The site poses a problem of covering a long, greasy helical surface while accommodating the charged side chains along it. It belongs to a WXG100 family type VII secretion target from Streptosporangiaceae, and the binder is an 86-residue miniprotein that lays its β-strands across the helices.

Target sequence: MSGPQDQVLIDWKSIRELAVLFDRLGDDVVRRKRAATSLGSAAGLVGGDEEGRAFAEWYTDGFDSLTGAMTRIAEKNFTWAGDLRDFDKLWDHLEHKIISTLPEIPDIPAPPIPQAPPRGVGA

Starting binder sequence: SDDDETESISFSASFEDGKPTMTLEITIEINGLTFVIIFTLDSLEDGDHIVIAELEVLDDDDNVLLSMTYIEDQEQNSKTKITFYN

In silico complex, binder last:
């Protein structure tokens, strides 16, 4: 399937390990959402005036949006894990039957990625 | 379950040119892997927002095994990019 320039080495063990990794990522995101829930409270942040209440409302709404996104990315990780497992089962089927046509595999591009993901943000 | 897990959680909220942002950074070490996850909420001009999630998984030698960027708008439309290394 791949030429030397494309050297995509897909190992059946690697596909199963990727599925486990995506499940672990999803689980970790859910666990960390739960652990971070207290951070969404504005109870210690308001000054009791109009500006303080406006900030608290934004803070609470923003944190709810952020944790909602955490849930949705966790759900996507679980879906990707399931897709990888389905692909792995199909690959096992091909090995037993020597089928010449493969189904579409997940689109997993490999663009250049910087290694410094955290960007310091001060309060 | 293992007690080898370590965890750090950092949260910040700030204003920049009148546009508030929030950042939640999570680092987890478990079973010889390090997960670094950064969620950022940015406010848009019309009061809408986007959420950006950046995730890296590193091995014991700090080699990046996987990175992920996830972007979601106010209506929960999303785009995801995943990169596998090696």
């Amino acid at each position: 399937m791949s030429g030397p320039q494309d050297q995509v080495l897909i190992d059946w063990k690697s596909i199963r390990e990727l599925a486990v990794l995506f499940d672990r990522l999803g689980d970790d995101v859910v666990r960390r959402k739960r652990a971070a829930t207290s951070l969404g409270s504005a109870a210690g942040l308001v000054g009791g005036d109009e500006e303080g209440r406006a900030f608290a409302e934004w803070y609470t709404d923003g944190f709810d949006s952020l944790t909602g996104a955490m849930t949705r990315i966790a759900e996507k990780n679980f879906t990707w894990a399931g897709d990888l497992r389905d692909f792995d089962k199909l690959w096992d089927h091909l090995e037993h039957k020597i089928i010449s046509t493969l189904p579409e595999i997940p689109d997993i591009p490999a663009p250049p990625i910087p290694q410094a993901p955290p960007r310091g943000v001060g309060a | 379950s293992d007690d080898d897990e370590t965890e750090s959680i950092s949260f910040s909220a700030s204003f920049e040119d009148g546009k508030p942002t929030m950042t939640l950074e999570i680092t987890i070490e478990i079973n010889g892997l390090t997960f670094v996850i950064i969620f950022t909420l940015d406010s848009l001009e019309d009061g809408d927002h986007i959420v950006i999630a950046e995730l890296e998984v590193l091995d014991d030698d700090d080699n990046v095994l996987l990175s992920m960027t996830y972007i979601e708008d106010q209506e929960q439309n999303s785009k995801t990019k995943i990169t596998f290394y090696n």

The structures here are computed, not measured, so every effect on binding is a prediction. Each step makes substitutions in the binder, starting from the best design so far.

## Step 1: positions 15 and 20

We begin with tyrosine in place of Phe15 and glycine in place of Pro20. Phe15 only grazes the target's Phe55, while Pro20 rests on its Trp58. This variant is predicted to bind far better, and both substitutions are carried forward.

Tyr15 lies against the target's Ala54, Phe55 and Trp58. Gly20 largely leaves that tryptophan, which now hydrogen-bonds to the binder's Ser43. Removing the proline may let the tyrosine settle onto this aromatic patch, but neither change is tested alone.

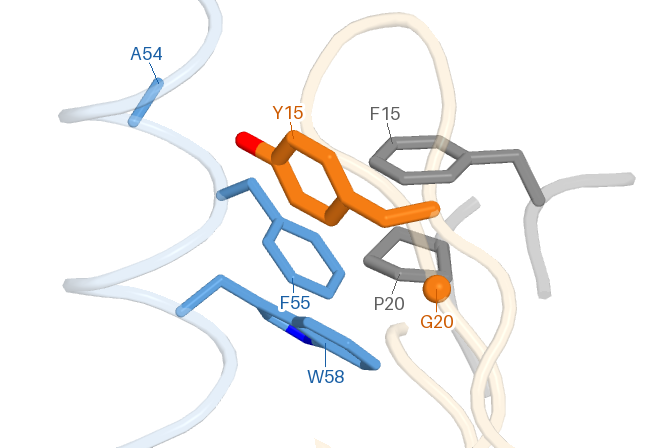
Tyrosine in place of Phe15 and glycine in place of Pro20 near the target's Ala54, Phe55 and Trp58, with old side chains gray, new ones orange and target residues blue. The close-ups each come from a single predicted structure, whose polar contacts are dashed; the description keeps to bonds found in a majority of the models.

## Step 2: position 11

Next is glutamate in place of Phe11, a first-strand residue that contacts the target's Leu39, Tyr59 and Phe63. The binder is predicted to hold on more loosely than the best design so far, so Phe11 stays.

Glu11 touches and hydrogen-bonds to the target's Tyr59 but gives up Leu39 and Phe63. A hydrogen bond seems poor payment for putting a carboxylate in a hydrophobic patch.

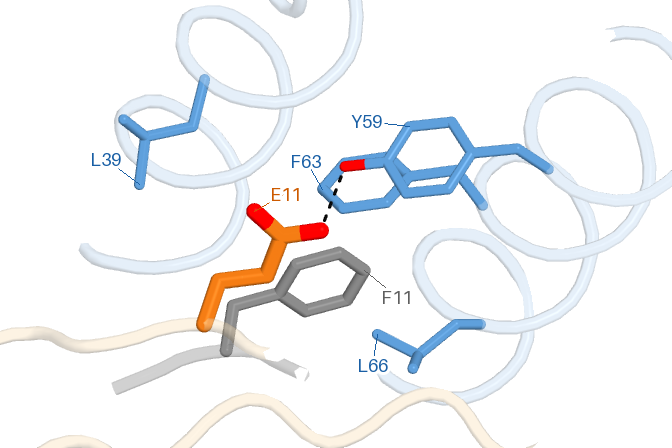
Glutamate in place of Phe11, with the target's Leu39, Tyr59, Phe63 and Leu66.

## Step 3: position 30

On the second strand, Ile30 hardly reaches the target's Arg24. Aspartate in place of Ile30 is expected to be beneficial for binding, and it is kept.

Asp30 forms a salt bridge with that arginine, plausibly a better use of this position. The binder's Ile37, Val57 and Met68 also pick up the target's Val29, Leu25 and Phe22, respectively, so closer packing may contribute.

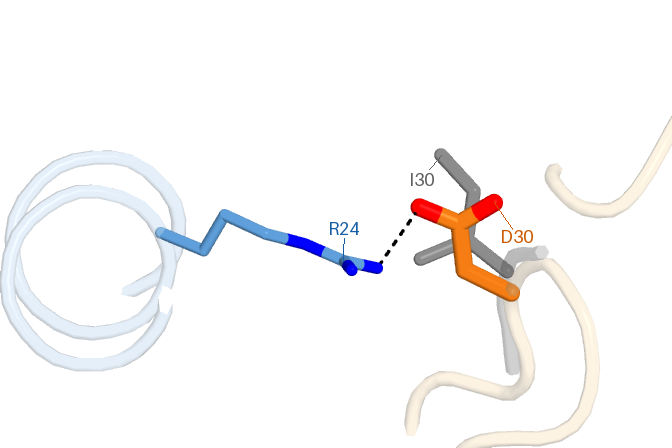
Aspartate in place of Ile30, with the target's Arg24.

## Step 4: position 68

Here we have phenylalanine in place of Met68, which reaches from the fifth strand to the target's Phe22, Ile73 and Trp80. The modelled binder holds the target less firmly, and methionine stays.

Phe68 keeps the target's Ile73 and Trp80 but misses Phe22, and the binder's Val57 comes off the target's Leu25. A flexible chain probably fits among these bulky groups more easily than a rigid ring.

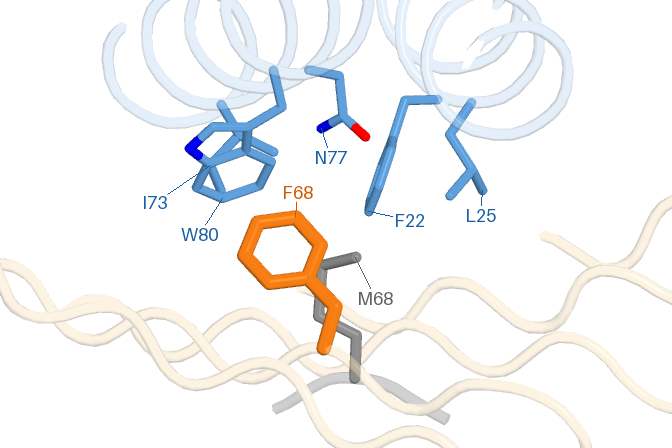
Phenylalanine in place of Met68, with the target's Phe22, Ile73 and Trp80.

## Step 5: positions 27 and 76

This step pairs glutamate in place of Thr27, which has no lasting target contact, with leucine in place of Gln76, which leans on the target's Arg72. The variant is predicted to bind about equally well and is not kept.

Glu27 stays clear of the target, and Leu76 leans on the same arginine, so little appears to be gained.

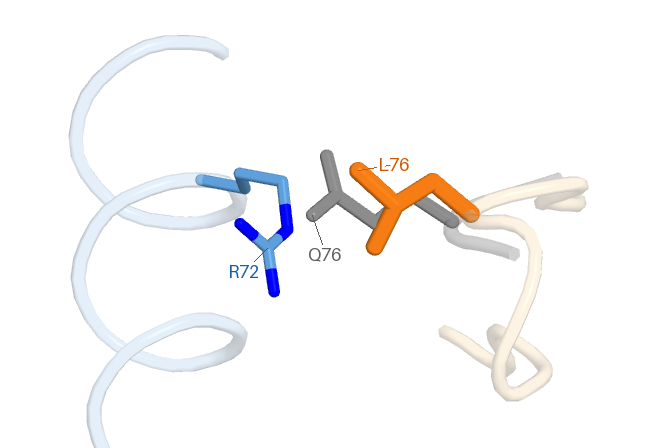
Leucine in place of Gln76, with the target's Arg72.

## Step 6: position 9

With methionine in place of Ile9, we alter a first-strand contact with the target's Arg32. The binder is expected to hold on about as tightly as before, and isoleucine stays.

Met9 moves to the target's Ala35 and Ala36, apparently trading one modest nonpolar contact for another.

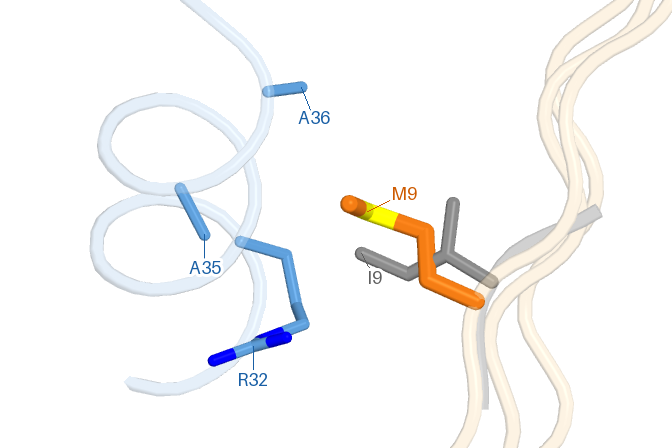
Methionine in place of Ile9, with the target's Arg32, Ala35 and Ala36.

## Step 7: positions 30 and 72

Now glutamate goes in place of Asp30, the partner of the target's Arg24, and lysine in place of Glu72, which touches the target's Ala69 and forms a salt bridge with its Arg72. The pair is computed to be very detrimental to binding and is dropped.

Glu30 keeps its bridge but comes close to the target's acidic Asp28, while Lys72 puts positive charge beside the target's Arg72. Either repulsion could be responsible.

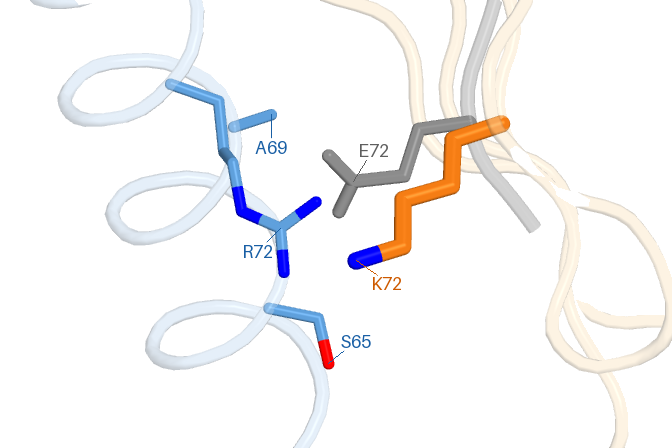
Lysine in place of Glu72, with the target's Ser65, Ala69 and Arg72.

## Step 8: positions 14 and 72

Glutamate in place of Ser14, which just brushes the target's Trp58, comes with serine in place of Glu72, the partner of its Arg72. The binder is predicted to hold the target much less firmly, so neither is kept.

Glu14 remains peripheral, and Ser72 scarcely reaches the arginine. Losing that salt bridge is the common thread with step 7, which suggests it matters, although both steps carry a second change.

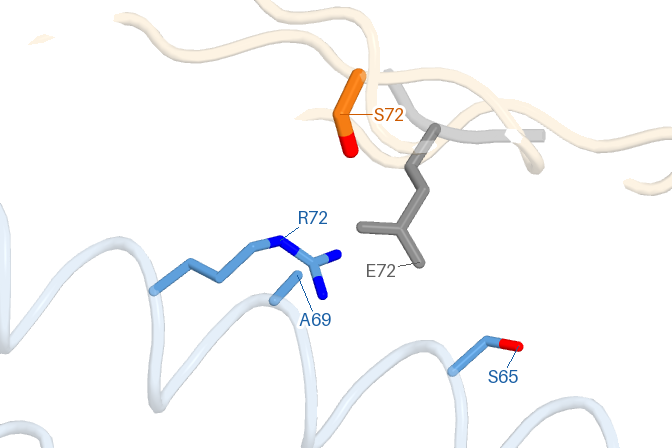
Serine in place of Glu72, with the target's Ser65, Ala69 and Arg72.

## Step 9: position 43

On the third strand, tyrosine in place of Ser43 replaces the side chain that hydrogen-bonds to the target's Trp58. This variant is predicted to bind worse, and serine stays.

Tyr43 lies against the tryptophan without that bond, and the binder's Met22 and Leu24 lose the target's Phe63 and Leu66, respectively. The bulky ring may unsettle the neighboring strand.

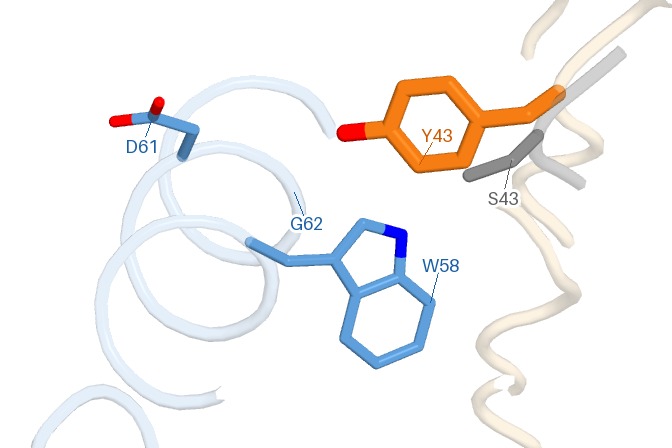
Tyrosine in place of Ser43, with the target's Trp58, Asp61 and Gly62.

## Step 10: positions 24 and 30

Phenylalanine in place of Leu24, which contacts the target's Leu66 and Met70, is combined with serine in place of Asp30, the partner of its Arg24. The modelled grip is about as tight as that of the best design so far, which stands.

Phe24 keeps the target's Met70 and exchanges Leu66 for Arg32 and Ala36. Ser30 gives up the salt bridge, but the binder's Glu5 now pairs with the target's Arg24. Either new contact could be compensating.

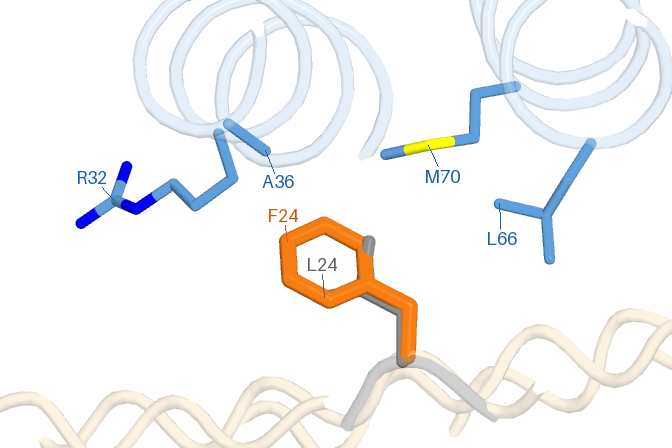
Phenylalanine in place of Leu24, with the target's Arg32, Ala36, Leu66 and Met70.

## Step 11: positions 22 and 82

Next come proline in place of Met22 and valine in place of Ile82. Met22 spans the target's Trp58, Tyr59, Gly62, Phe63 and Leu66, while Ile82 meets its Phe22 and Trp80. The combination is expected to be highly detrimental to binding and is discarded.

The binder has no reliable modelled placement, so there are no new contacts to read. Proline is the stronger suspect, since it removes a broadly engaged side chain and a backbone NH within a strand, but valine may contribute.

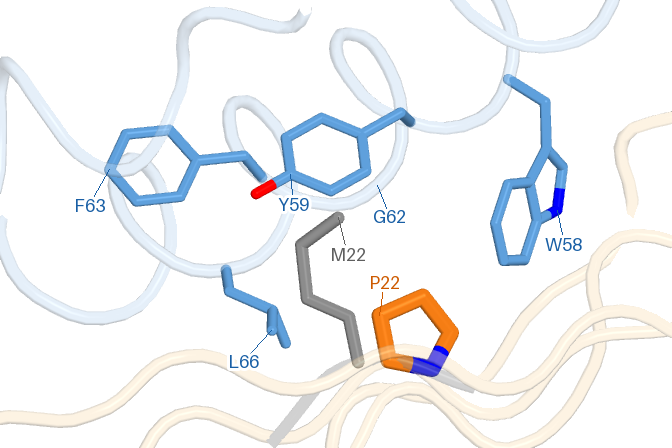
Proline in place of Met22, with the target's Trp58, Tyr59, Gly62, Phe63 and Leu66.

## Step 12: positions 39 and 84

We try tryptophan in place of Phe39, which sits among the target's Val29, Leu66, Met70 and Ile73, and valine in place of Phe84, which covers its Leu18 and Phe22. The binder is expected to hold less firmly, and both phenylalanines stay.

Trp39 adds the target's Ala69, while Val84 retains only Leu18. The packing that the binder's Ile37, Val57 and Met68 gained in step 3 disappears. The larger ring may prop the sheet up, though the smaller valine could also be costly.

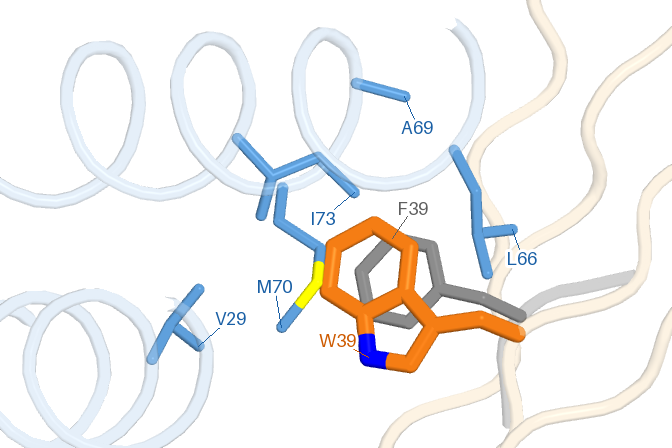
Tryptophan in place of Phe39, with the target's Val29, Leu66, Ala69, Met70 and Ile73.

## Step 13: positions 26 and 82

Alanine in place of Ile26, a neighbor of the target's Arg32, accompanies methionine in place of Ile82, which contacts its Phe22 and Trp80. The variant is predicted to bind about as well and is not carried forward.

Both new residues keep their predecessors' partners, suggesting some freedom in nonpolar shape at these positions.

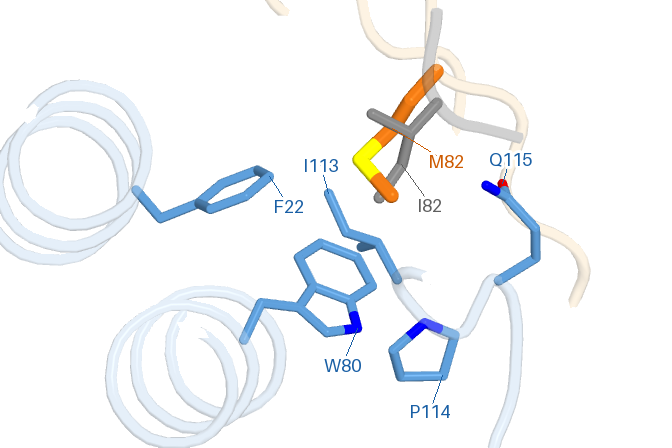
Methionine in place of Ile82, with the target's Phe22 and Trp80.

## Step 14: positions 9 and 39

Alanine goes in place of Ile9, beside the target's Arg32, and threonine in place of Phe39, amid its Val29, Leu66, Met70 and Ile73. The binder is predicted to hold on more loosely, so both are dropped.

Ala9 has no lasting target contact, and Thr39 reaches only the target's Leu66 and Met70. Lost hydrophobic coverage is the likely cost, at either position or both.

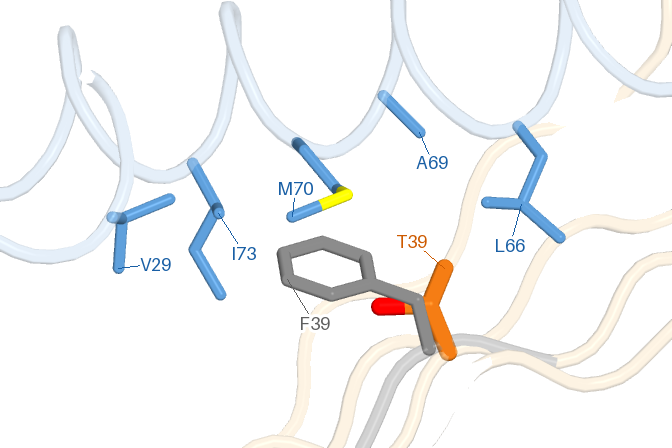
Threonine in place of Phe39, with the target's Val29, Leu66, Met70 and Ile73.

## Step 15: position 41

Leu41 lies over the target's Gly62, where the helix offers no side chain. Isoleucine in place of Leu41 is computed to be detrimental to binding, and leucine stays.

Ile41 keeps that contact and adds the target's Ser65 and Leu66, while the binder's Glu72 stops lying against the target's Arg72. That loss also occurs in steps 5 and 6 without evident cost, so the contacts do not explain the result.

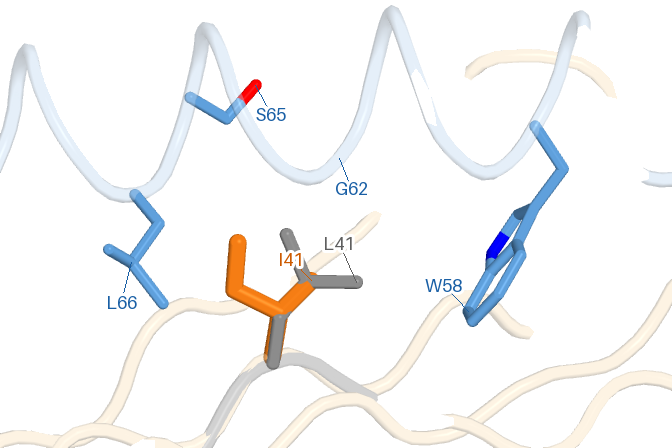
Isoleucine in place of Leu41, with the target's Gly62, Ser65 and Leu66.

## Step 16: position 21

Valine in place of Thr21 changes a second-strand residue that only skims the target's Trp58. The modelled binder holds just as firmly, and threonine stays.

Val21 is equally marginal, so exchanging a hydroxyl for a methyl presumably goes unnoticed by the target.

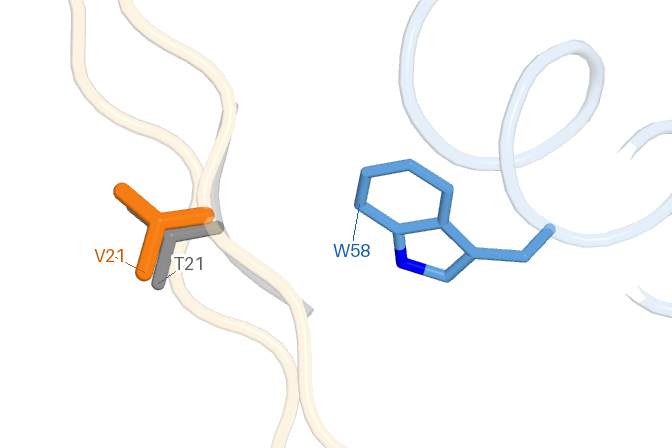
Valine in place of Thr21, with the target's Trp58.

## Step 17: position 71

Ile71, on the fifth strand, makes no persistent contact with the target. With valine in place of Ile71, the variant is expected to bind about equally well, and it is not kept.

Val71 is also clear of the interface. The binder's Glu5 and Asp30 gain contacts with the target's Arg24, to no apparent benefit.

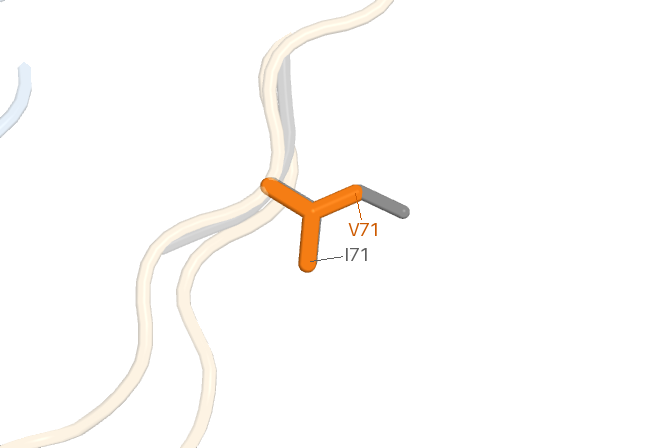
Valine in place of Ile71, with no target residue close enough to be drawn.

## Step 18: positions 37 and 84

Tyrosine goes in place of Ile37, which contacts the target's Leu25 and Val29, and in place of Phe84, which covers its Leu18 and Phe22. The binder is predicted to hold on more tightly than the best design so far, and both are kept.

Tyr37 preserves the nonpolar contacts and also touches and hydrogen-bonds to the target's Asp28, whereas Tyr84 retains only the target's Leu18. Tyrosine suits a boundary between greasy and acidic surface, making position 37 the more plausible contributor, though the pair is never separated.

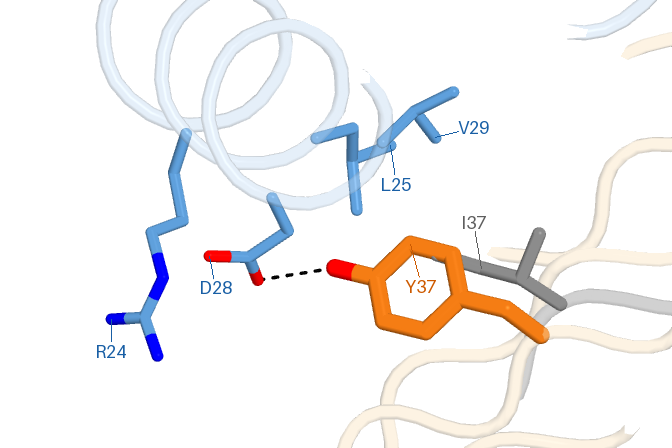
Tyrosine in place of Ile37, with the target's Arg24, Leu25, Asp28 and Val29.

## The resulting design and its target

The best design overall carries Tyr15, Gly20, Asp30, Tyr37 and Tyr84. Its interface is confidently modelled, and it is predicted to bind far better than the starting design.

Final binder sequence: SDDDETESISFSASYEDGKGTMTLEITIEDNGLTFVYIFTLDSLEDGDHIVIAELEVLDDDDNVLLSMTYIEDQEQNSKTKITYYN

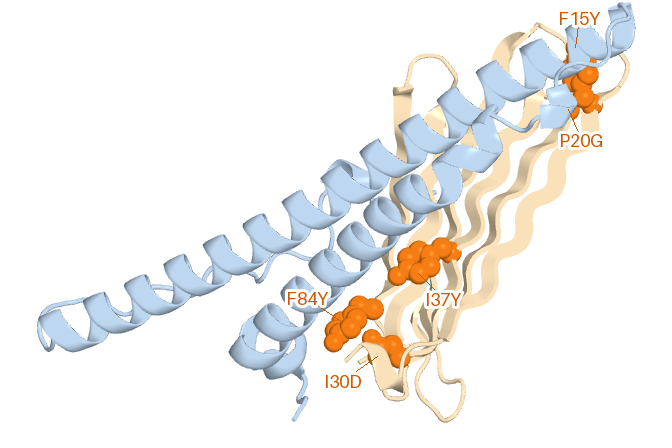
The whole final complex, with the target pale blue, the binder pale orange and the side chains that differ from the start as orange spheres.

The predictions favor well-fitted hydrophobic coverage. The binder's Phe11, Tyr15 and Met22 cover the aromatic stretch from the target's Phe55 to Phe63, with Gly20 accompanying Tyr15 and a small hydrogen-bonding Ser43 beside the target's Trp58. The middle of the site suits phenylalanine at binder position 39 and leucine at 41. Around the target's Phe22 and Trp80, flexible methionine is favored at binder position 68, with a nonpolar side chain at 82.

The charged residues call for complementary partners: an acid at binder position 72 for the target's Arg72, aspartate at 30 or perhaps another nearby acid for its Arg24, and tyrosine at 37 for its Asp28. The models argue against charge in the aromatic patch, like charges close together, proline within the second strand and bulky rings at binder positions 43 and 68. Resizing Phe39 either way also looks unpromising, though it is only tested alongside other changes.